Researcher: The target is a protein of unassigned function from Methylobacteriaceae.

Target sequence: MIQENAASLMPTLRGRHLYADQGVRVGRVREVRVGQDGTTLLAIVARRRLLGGGEIGIPVSTLSQVGPVLTMRGTRDTIRAIPPL

Starting nanobody, numbered sequentially along the chain: AVQLQASGGGFVQPGGSLRLSCAASGFSLSVYSMGWFRQAPGKEREFVSAIRSYSSRTYYADSVKGRFTISRDNSKNTVYLQMNSLRAEDTATYYCAALVAYVADPSNFNIYLYWGQGTQVTVSS

Computed backbone of the complex, before any changes:
């Protein structure tokens, strides 16, 4: 449900903490932006320094919300491997 | 439970064609970008192709450009790899995988979260 309604998440994303699998804290959403492909809506996440820092792009469509918690799928190692934008 | 099932491998003569399929369950391919990787015995897993979730943008390793075509059918929750003009060096186990982030270069296998079982492609010379 939440993933099929990615557009409904846009107004609430800025400033939120993002978590991955097993409670891994990824970072904060800084803004929502359209990717260089012109179509993919991205949450621009300021990744925690312990996970490599920088800003990373996460497709809004892959985000889920249960109550106040914003989540994505990913392990600590997967999140560390994402190149910064 | 998320699963990716790769199939369609087999034995083929040089110059032949095969079509690989990667059926997803437990998540929607419309949401995640997808990639194909391959691994020959004694070699590292290498990038073959990727397709973005919301655009038709595709990516190919130089070694397969012009010969392989990645495509997606969201109604069947399946990604395909059409392999034409096959060569002996295409012999490998082929894996499909789901990409967790938006990246300029999808070739790093470490950013792929979900992986399918491999399907063997053997091109006999």
């Amino acid at each position: 449900m939440i993933q099929e309604n990615a557009a409904s998440l846009m107004p609430t994303l800025r400033g939120r903490h993002l978590y991955a699998d097993q409670g891994v804290r990824v970072g904060r959403v800084r803004e929502v932006r359209v990717g260089q492909d012109g179509t993919t809506l991205l949450a621009i996440v300021a990744r925690r320094r312990l996970l490599g820092g920088g800003e990373i792009g996460i497709p809004v469509s892959t985000l889920s919300q249960v109550g106040p918690v914003l989540t994505m799928r990913g392990t600590r190692d997967t999140i560390r491997a994402i190149p910064p934008l | 439970a998320v699963q990716l099932q790769a199939s369609g491998g087999g034995f083929v003569q040089p110059g032949g064609s095969l079509r690989l399929s990667c059926a997803a369950s437990g998540f929607s391919l419309s949401v995640y970008s997808m990639g194909w990787f391959r691994q020959a015995p004694g070699k590292e897993r290498e990038f073959v192709s990727a397709i973005r979730s919301y655009s038709s943008r595709t990516y190919y390793a130089d070694s397969v450009k012009g010969r392989f075509t990645i495509s997606r059918d969201n109604s069947k929750n399946t990604v395909y790899l059409q392999m034409n003009s096959l060569r002996a060096e295409d012999t490998a186990t082929y894996y499909c995988a789901a990409l967790v982030a938006y990246v300029a270069d999808p070739s790093n296998f470490n950013i792929y979260l979900y992986w399918g079982q491999g399907t063997q492609v053997t091109v006999s010379s």

Modeller: All structures and binding outcomes here are computational predictions, and none comes from an assay.

Researcher: Does Y54S/N110K reduce how well the binder holds onto the target?

Modeller: No, the predicted hold becomes firmer. In the binder's CDR2, Y54 only grazes target T39 and T40, whereas the smaller serine makes a hydrogen bond to T40. In CDR3, K110 brushes target T78 and A81 much as the asparagine does. Serine may suit these polar threonines, but the two changes come together, so neither can take the credit. This design becomes the parent sequence.

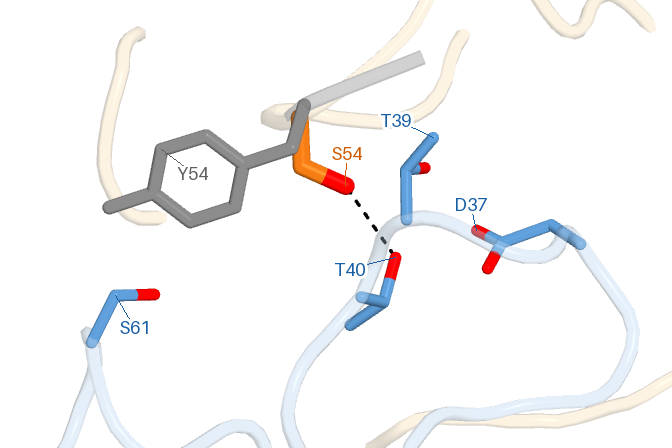
Y54S beside target D37, T39, T40 and S61, with the old side chain in gray, the new one in orange and target residues in blue. Each close-up shows one of several predicted models, with close polar atoms joined by dashes; a bond that most other predictions lack is treated as absent in the text.

Researcher: Does S54R weaken or strengthen the association with the target?

Modeller: It does neither appreciably in the prediction. Arginine gives up the hydrogen bond to target T40 and lies lightly against T39, T40 and S61. That suggests that neither the bond nor a small side chain is essential here. The parent sequence keeps S54.

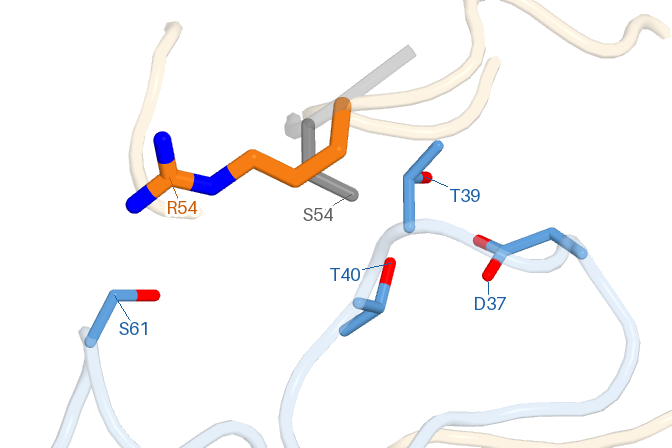
S54R with target D37, T39, T40 and S61.

Researcher: How is the thermodynamic favourability of binding affected by F109E?

Modeller: It is predicted to go up. Neither phenylalanine nor glutamate at this CDR3 position stays in touch with the target, so the contacts do not explain the gain. E109 joins the parent sequence.

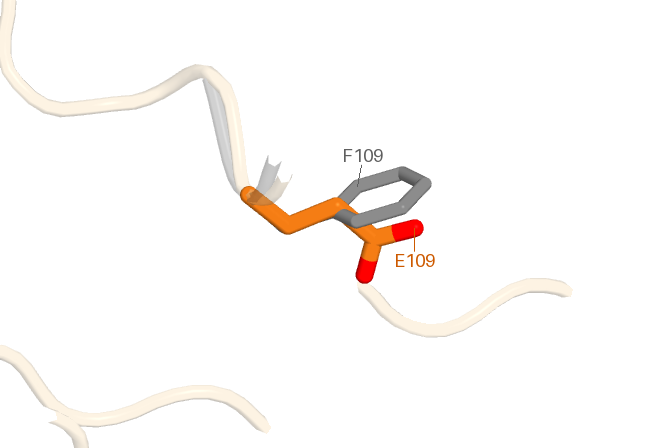
F109E, with no target residue close enough to be drawn.

Researcher: How does A101L/Y102L alter the interaction?

Modeller: The modelled interaction is greatly diminished, and the binder cannot be placed reliably. In the parent sequence's CDR3, A101 rests on target I82. Binder Y102 lies against target G35, D37, T40 and L42, hydrogen bonds to the backbone of Q36 and D37, and bonds main chain to main chain with G57. Leucine adds bulk at 101 and removes the ring and hydroxyl at 102, and either could be costly. Neither change is kept.

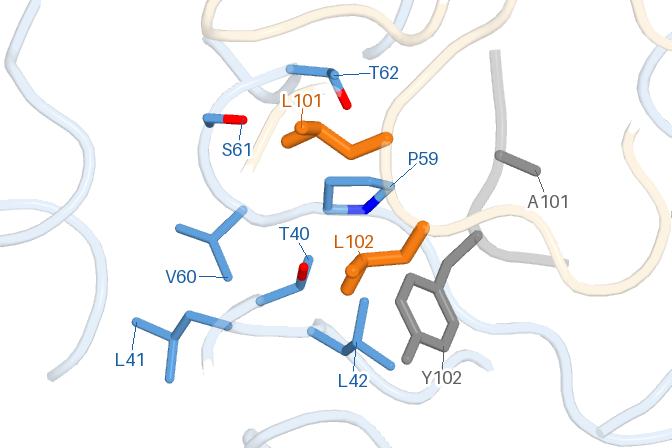
A101L/Y102L laid onto the parent sequence's pose, near target T40, L42, P59 and T62.

Researcher: Does S55G/A104R improve binding?

Modeller: Yes, predicted binding improves. Glycine removes the contact of CDR2 residue S55 with target D37, while CDR3 position 104 has no lasting contact before or after. Elsewhere, binder V31 gains target S61, binder V100 gains target I82, and binder K110 forms a backbone hydrogen bond with target T78, although binder S54 loses its bond to target T40. Glycine's flexibility may let the loops settle differently, but its effect cannot be separated from the arginine's. Both enter the parent sequence.

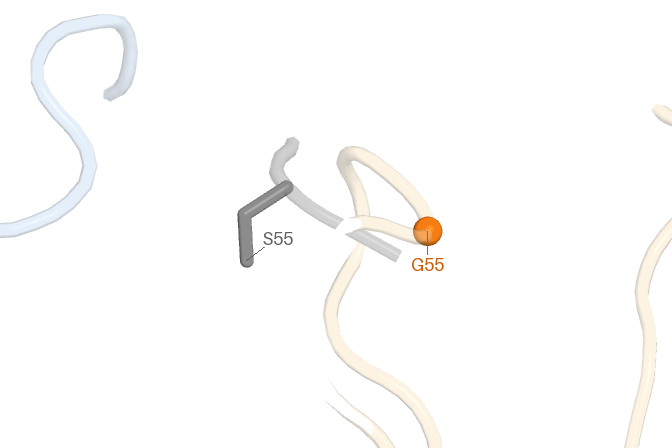
S55G, with the old binder laid onto the new pose and no target residue close enough to be drawn.

Researcher: Does I111F loosen the binder's hold?

Modeller: Yes, the computed hold is much reduced. I111 in CDR3 sits against target A81 and I82. Phenylalanine keeps A81 but meets P83 in place of I82, and the binder also loses V100's contact with target I82 and K110's bond with target T78. Both side chains are hydrophobic, so the likely trouble is the ring's size and shape. The parent sequence keeps I111.

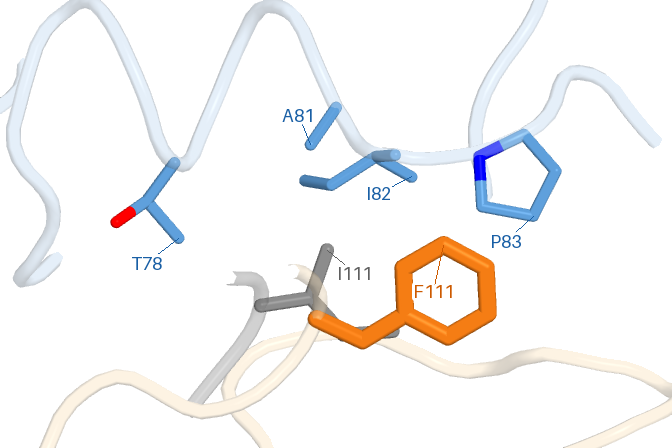
I111F with target T78, A81, I82 and P83.

Researcher: Does Y32F/L113H weaken or strengthen the association?

Modeller: It weakens the predicted association sharply. In CDR1, F32 still leans on target T62. In CDR3, H113 keeps the leucine's contact with target R73 and adds G74. However, binder V100 comes away from target T78 and I82, and binder Y114 from target R73. The more polar histidine may unsettle its neighbours, though the missing hydroxyl at 32 could also matter. The parent sequence stands.

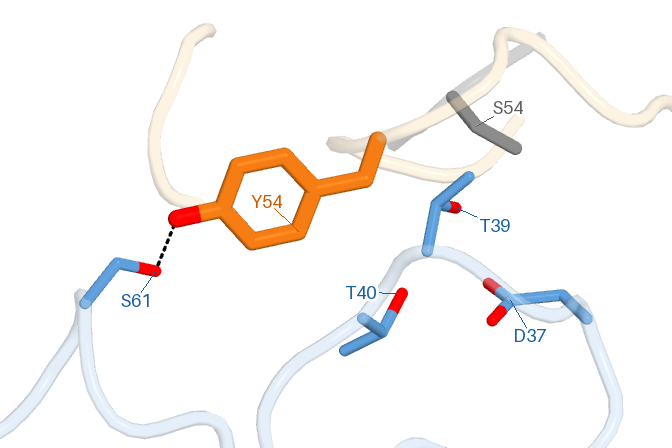
L113H with target R73, G74, T75 and T78.

Researcher: What does A101V/N108L do to the favourability of binding?

Modeller: It goes far down in the prediction. Binder V101 reaches target I58 as well as I82, and CDR3 position 108 only skims target A81 with either side chain. Meanwhile, binder V100 loses target T78 and I82, and binder Y102 loses target D37. The branched valine may wedge the loop away, gaining one contact at its neighbours' expense, but L108 may contribute. Both changes are dropped.

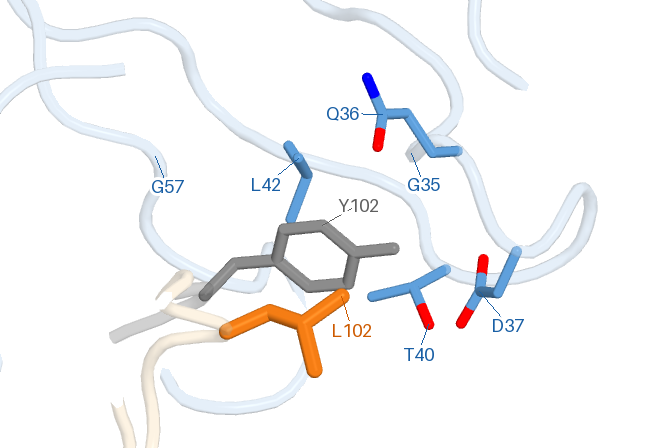
Y102L laid onto the parent sequence's pose, with target G35, Q36, D37, T40, L42 and G57.

Researcher: And how does V31L/Y102L alter the interaction?

Modeller: The predicted interaction is severely diminished, with no dependable placement of the binder. V31 in CDR1 normally fits against target S61 and T62, where leucine would need more room. At binder position 102, leucine has no hydroxyl to offer the backbone of target Q36 and D37. This pair does not show how the loss divides, and the parent sequence is unchanged.

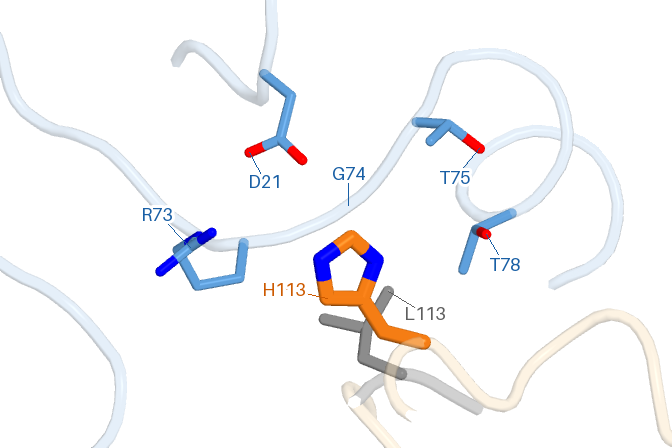
L113H with target D21, R73, G74, T75 and T78.



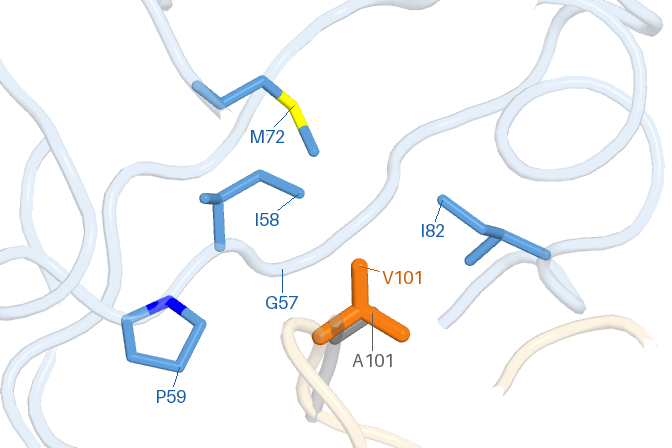
A101V with target G57, I58, P59, M72 and I82.

Researcher: Does Y102P/N108Y improve binding?

Modeller: No, it makes predicted binding far worse, and no clear bound arrangement emerges. Proline removes the tyrosine side chain, restricts the binder's backbone and has no amide hydrogen, which could also compromise the main-chain bond with target G57. Binder N108 has only a glancing contact with target A81, and the effect of tyrosine there cannot be separated out. Neither change is kept.

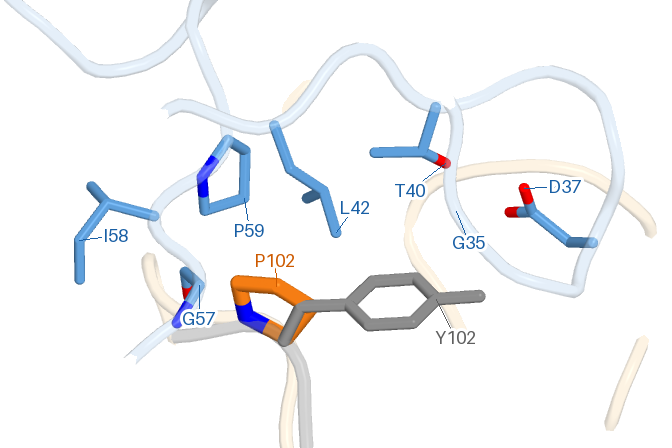
Y102P laid onto the parent sequence's pose, with target G35, D37, T40, L42 and G57.

Researcher: Does A101V/K110G reduce how well the binder holds on?

Modeller: Yes, the expected hold is far weaker, and the binder's position is uncertain. Valine again enlarges the side chain facing target I82. Glycine could in principle keep binder K110's backbone bond with target T78, but its flexibility may loosen that stretch of CDR3. Either or both could be responsible, and the parent sequence stays as it is.

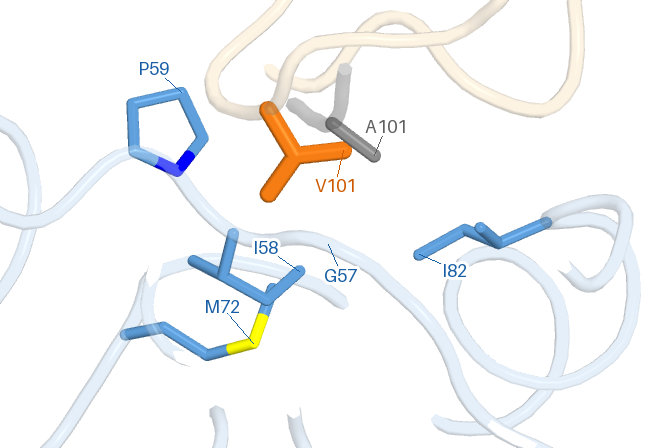
A101V laid onto the parent sequence's pose, with target I58, P59, M72 and I82.

Researcher: Does Y102L alone weaken or strengthen the association?

Modeller: It weakens the modelled association greatly, leaving no trustworthy pose. This single change shows that replacing binder Y102 with leucine is enough for the loss. Leucine is hydrophobic, but it lacks the flat ring that spreads across target G35, D37, T40 and L42, and its side chain cannot hydrogen bond to the backbone of Q36 and D37. The site appears to favour that combination of ring and polar tip. Y102 stays.

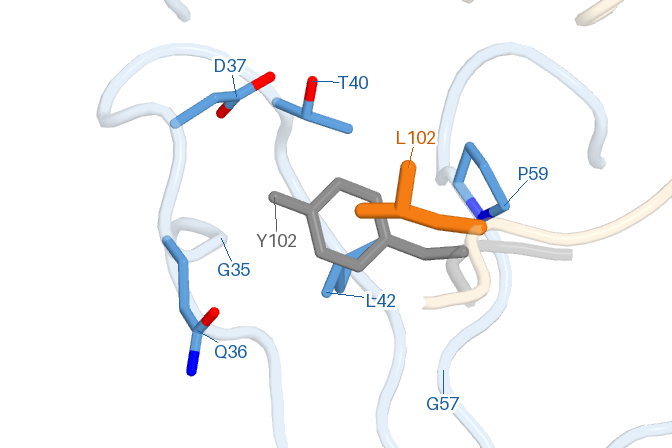
Y102L with target G35, Q36, D37, T40, L42 and G57.

Researcher: How is the favourability of binding affected by V31T/A101M?

Modeller: It is computed to fall steeply, and the binder finds no settled position. Threonine resembles binder V31 in shape but swaps a methyl for a hydroxyl beside target S61 and T62. Methionine puts a long chain where binder A101 offers target I82 just a methyl. Crowding at 101 is plausible, though the threonine may share the blame. The parent sequence takes neither.

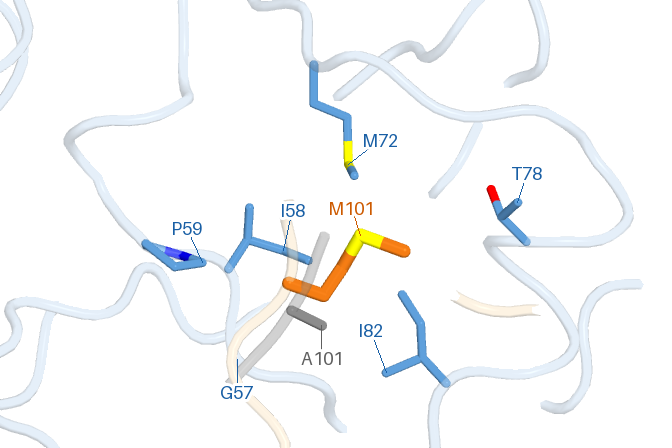
A101M with target I58, P59, M72, T78 and I82.

Researcher: State how V31L/V100L alters the interaction.

Modeller: The predicted interaction is much diminished, and the new contacts cannot be read reliably. In the parent sequence, V31 meets target S61 and T62, and V100 meets target T78 and I82. Both changes preserve hydrophobic character while adding a carbon and moving the branch point, which suggests that at least one site needs valine's compact shape. Both valines remain.

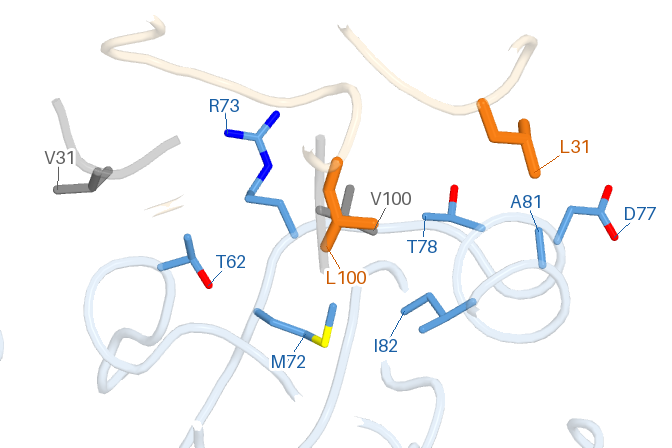
V31L/V100L with target T62, M72, R73, T78 and I82.

Researcher: Does A101Y/Y102I improve binding?

Modeller: No, modelled binding is far worse, and the binder shifts on the target. Its Y101 contacts target I58, M72, R73, T78 and I82 and hydrogen bonds to the R73 backbone. Binder V103 and R104 gain target A81 and P83 respectively, and binder K110 gains a backbone bond with target T75. But binder I102 merely grazes target I82 and P83, without any of the tyrosine's bonds, and binder V31 and Y32 leave the target helix at S61 and T62. The new contacts apparently cannot repay those losses, and the parent sequence stands.

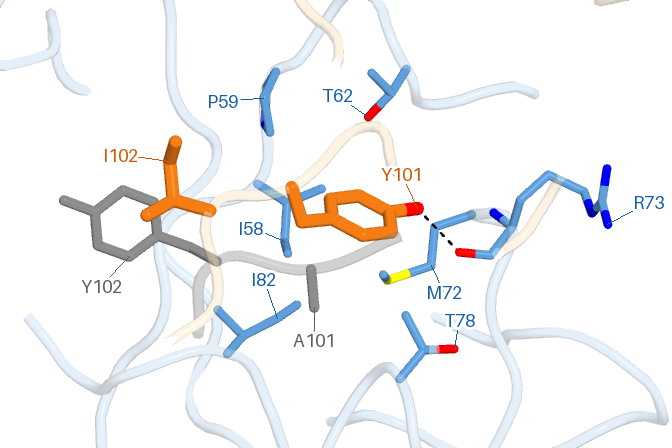
A101Y/Y102I, with the old binder laid onto the new pose, near target I58, M72, R73, T78 and I82.

Researcher: Does Y102E/K110T reduce the binder's hold?

Modeller: Yes, the predicted hold drops greatly, with no convincing bound position. Glutamate replaces the binder's aromatic ring with a negative charge near target D37 and the hydrophobic L42, probably a poor match for both. Threonine might also disturb the backbone bond between binder position 110 and target T78. Neither is carried forward.

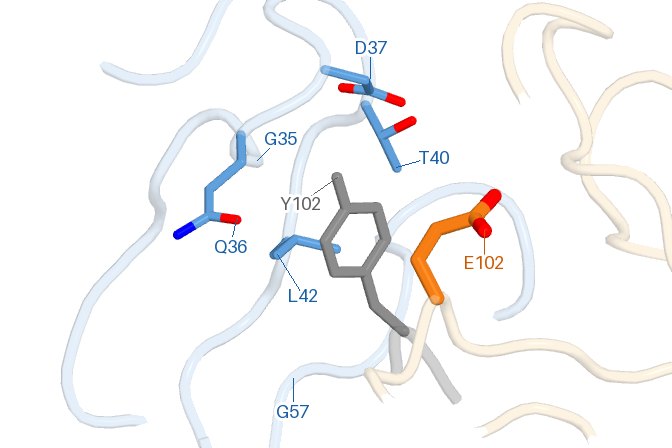
Y102E laid onto the parent sequence's pose, with target G35, Q36, D37, T40, L42 and G57.

Researcher: Does Y102R/N108V weaken or strengthen the association?

Modeller: It weakens the computed association by a wide margin, and the binder's placement is unresolved. Arginine could in principle pair with target D37, but its flexible, charged chain probably cannot reproduce tyrosine's fit. The share of binder V108, replacing a slight contact with target A81, is unknown. The parent sequence is unchanged.

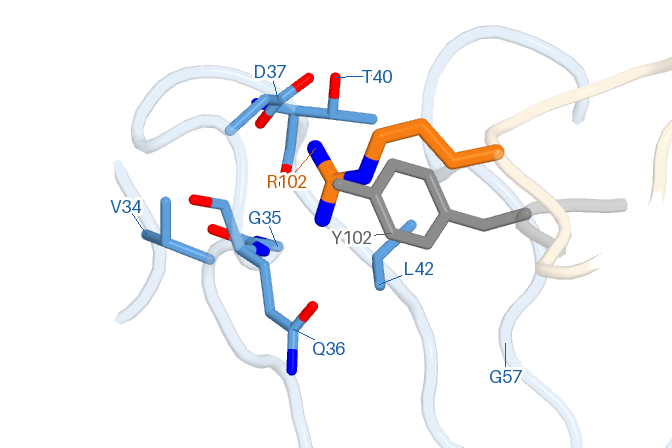
Y102R laid onto the parent sequence's pose, with target G35, Q36, D37, T40, L42 and G57.

Researcher: Which design is best overall?

Modeller: The one carrying Y54S/S55G/A104R/F109E/N110K. It is predicted to bind far better than the start, with moderate confidence in its interface.

Its sequence is: AVQLQASGGGFVQPGGSLRLSCAASGFSLSVYSMGWFRQAPGKEREFVSAIRSSGSRTYYADSVKGRFTISRDNSKNTVYLQMNSLRAEDTATYYCAALVAYVRDPSNEKIYLYWGQGTQVTVSS

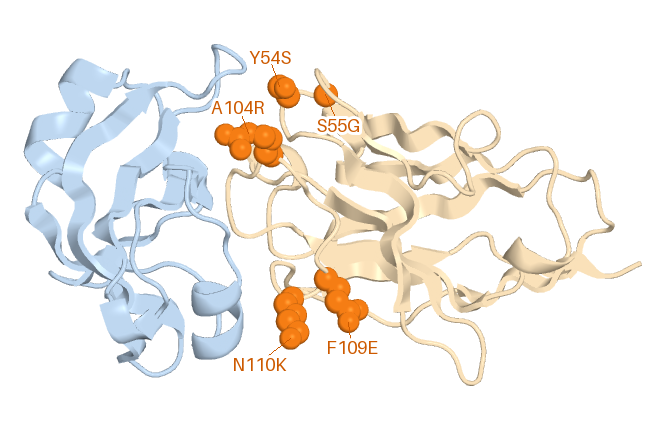
The whole final complex, with the target in pale blue, the binder in pale orange and the side chains that differ from the start as orange spheres.

Researcher: What does this target want from a binder?

Modeller: The predictions favour an interface carried by CDR3, with tyrosine at binder position 102 lying against target G35, D37, T40 and L42 and bonding to the backbone of Q36, D37 and G57. Around it they favour the binder's modest hydrophobic side chains, V100, A101, V103 and I111, over target T78, A81, I82 and P83. Binder K110 adds a backbone bond to target T78. Binder L113 and Y114 rest against target R73, with Y114 also hydrogen bonding to it, while binder V31 and Y32 cover the target helix at S61 and T62.

Outside that core, the favoured binder has S54, G55, R104 and E109, though only E109 shows a predicted gain as a single change. The predictions argue against replacing Y102 or putting phenylalanine at 111. On the less direct evidence of paired changes, they also discourage larger side chains at binder positions 31, 100 and 101, glycine or threonine at 110, and Y32F with L113H.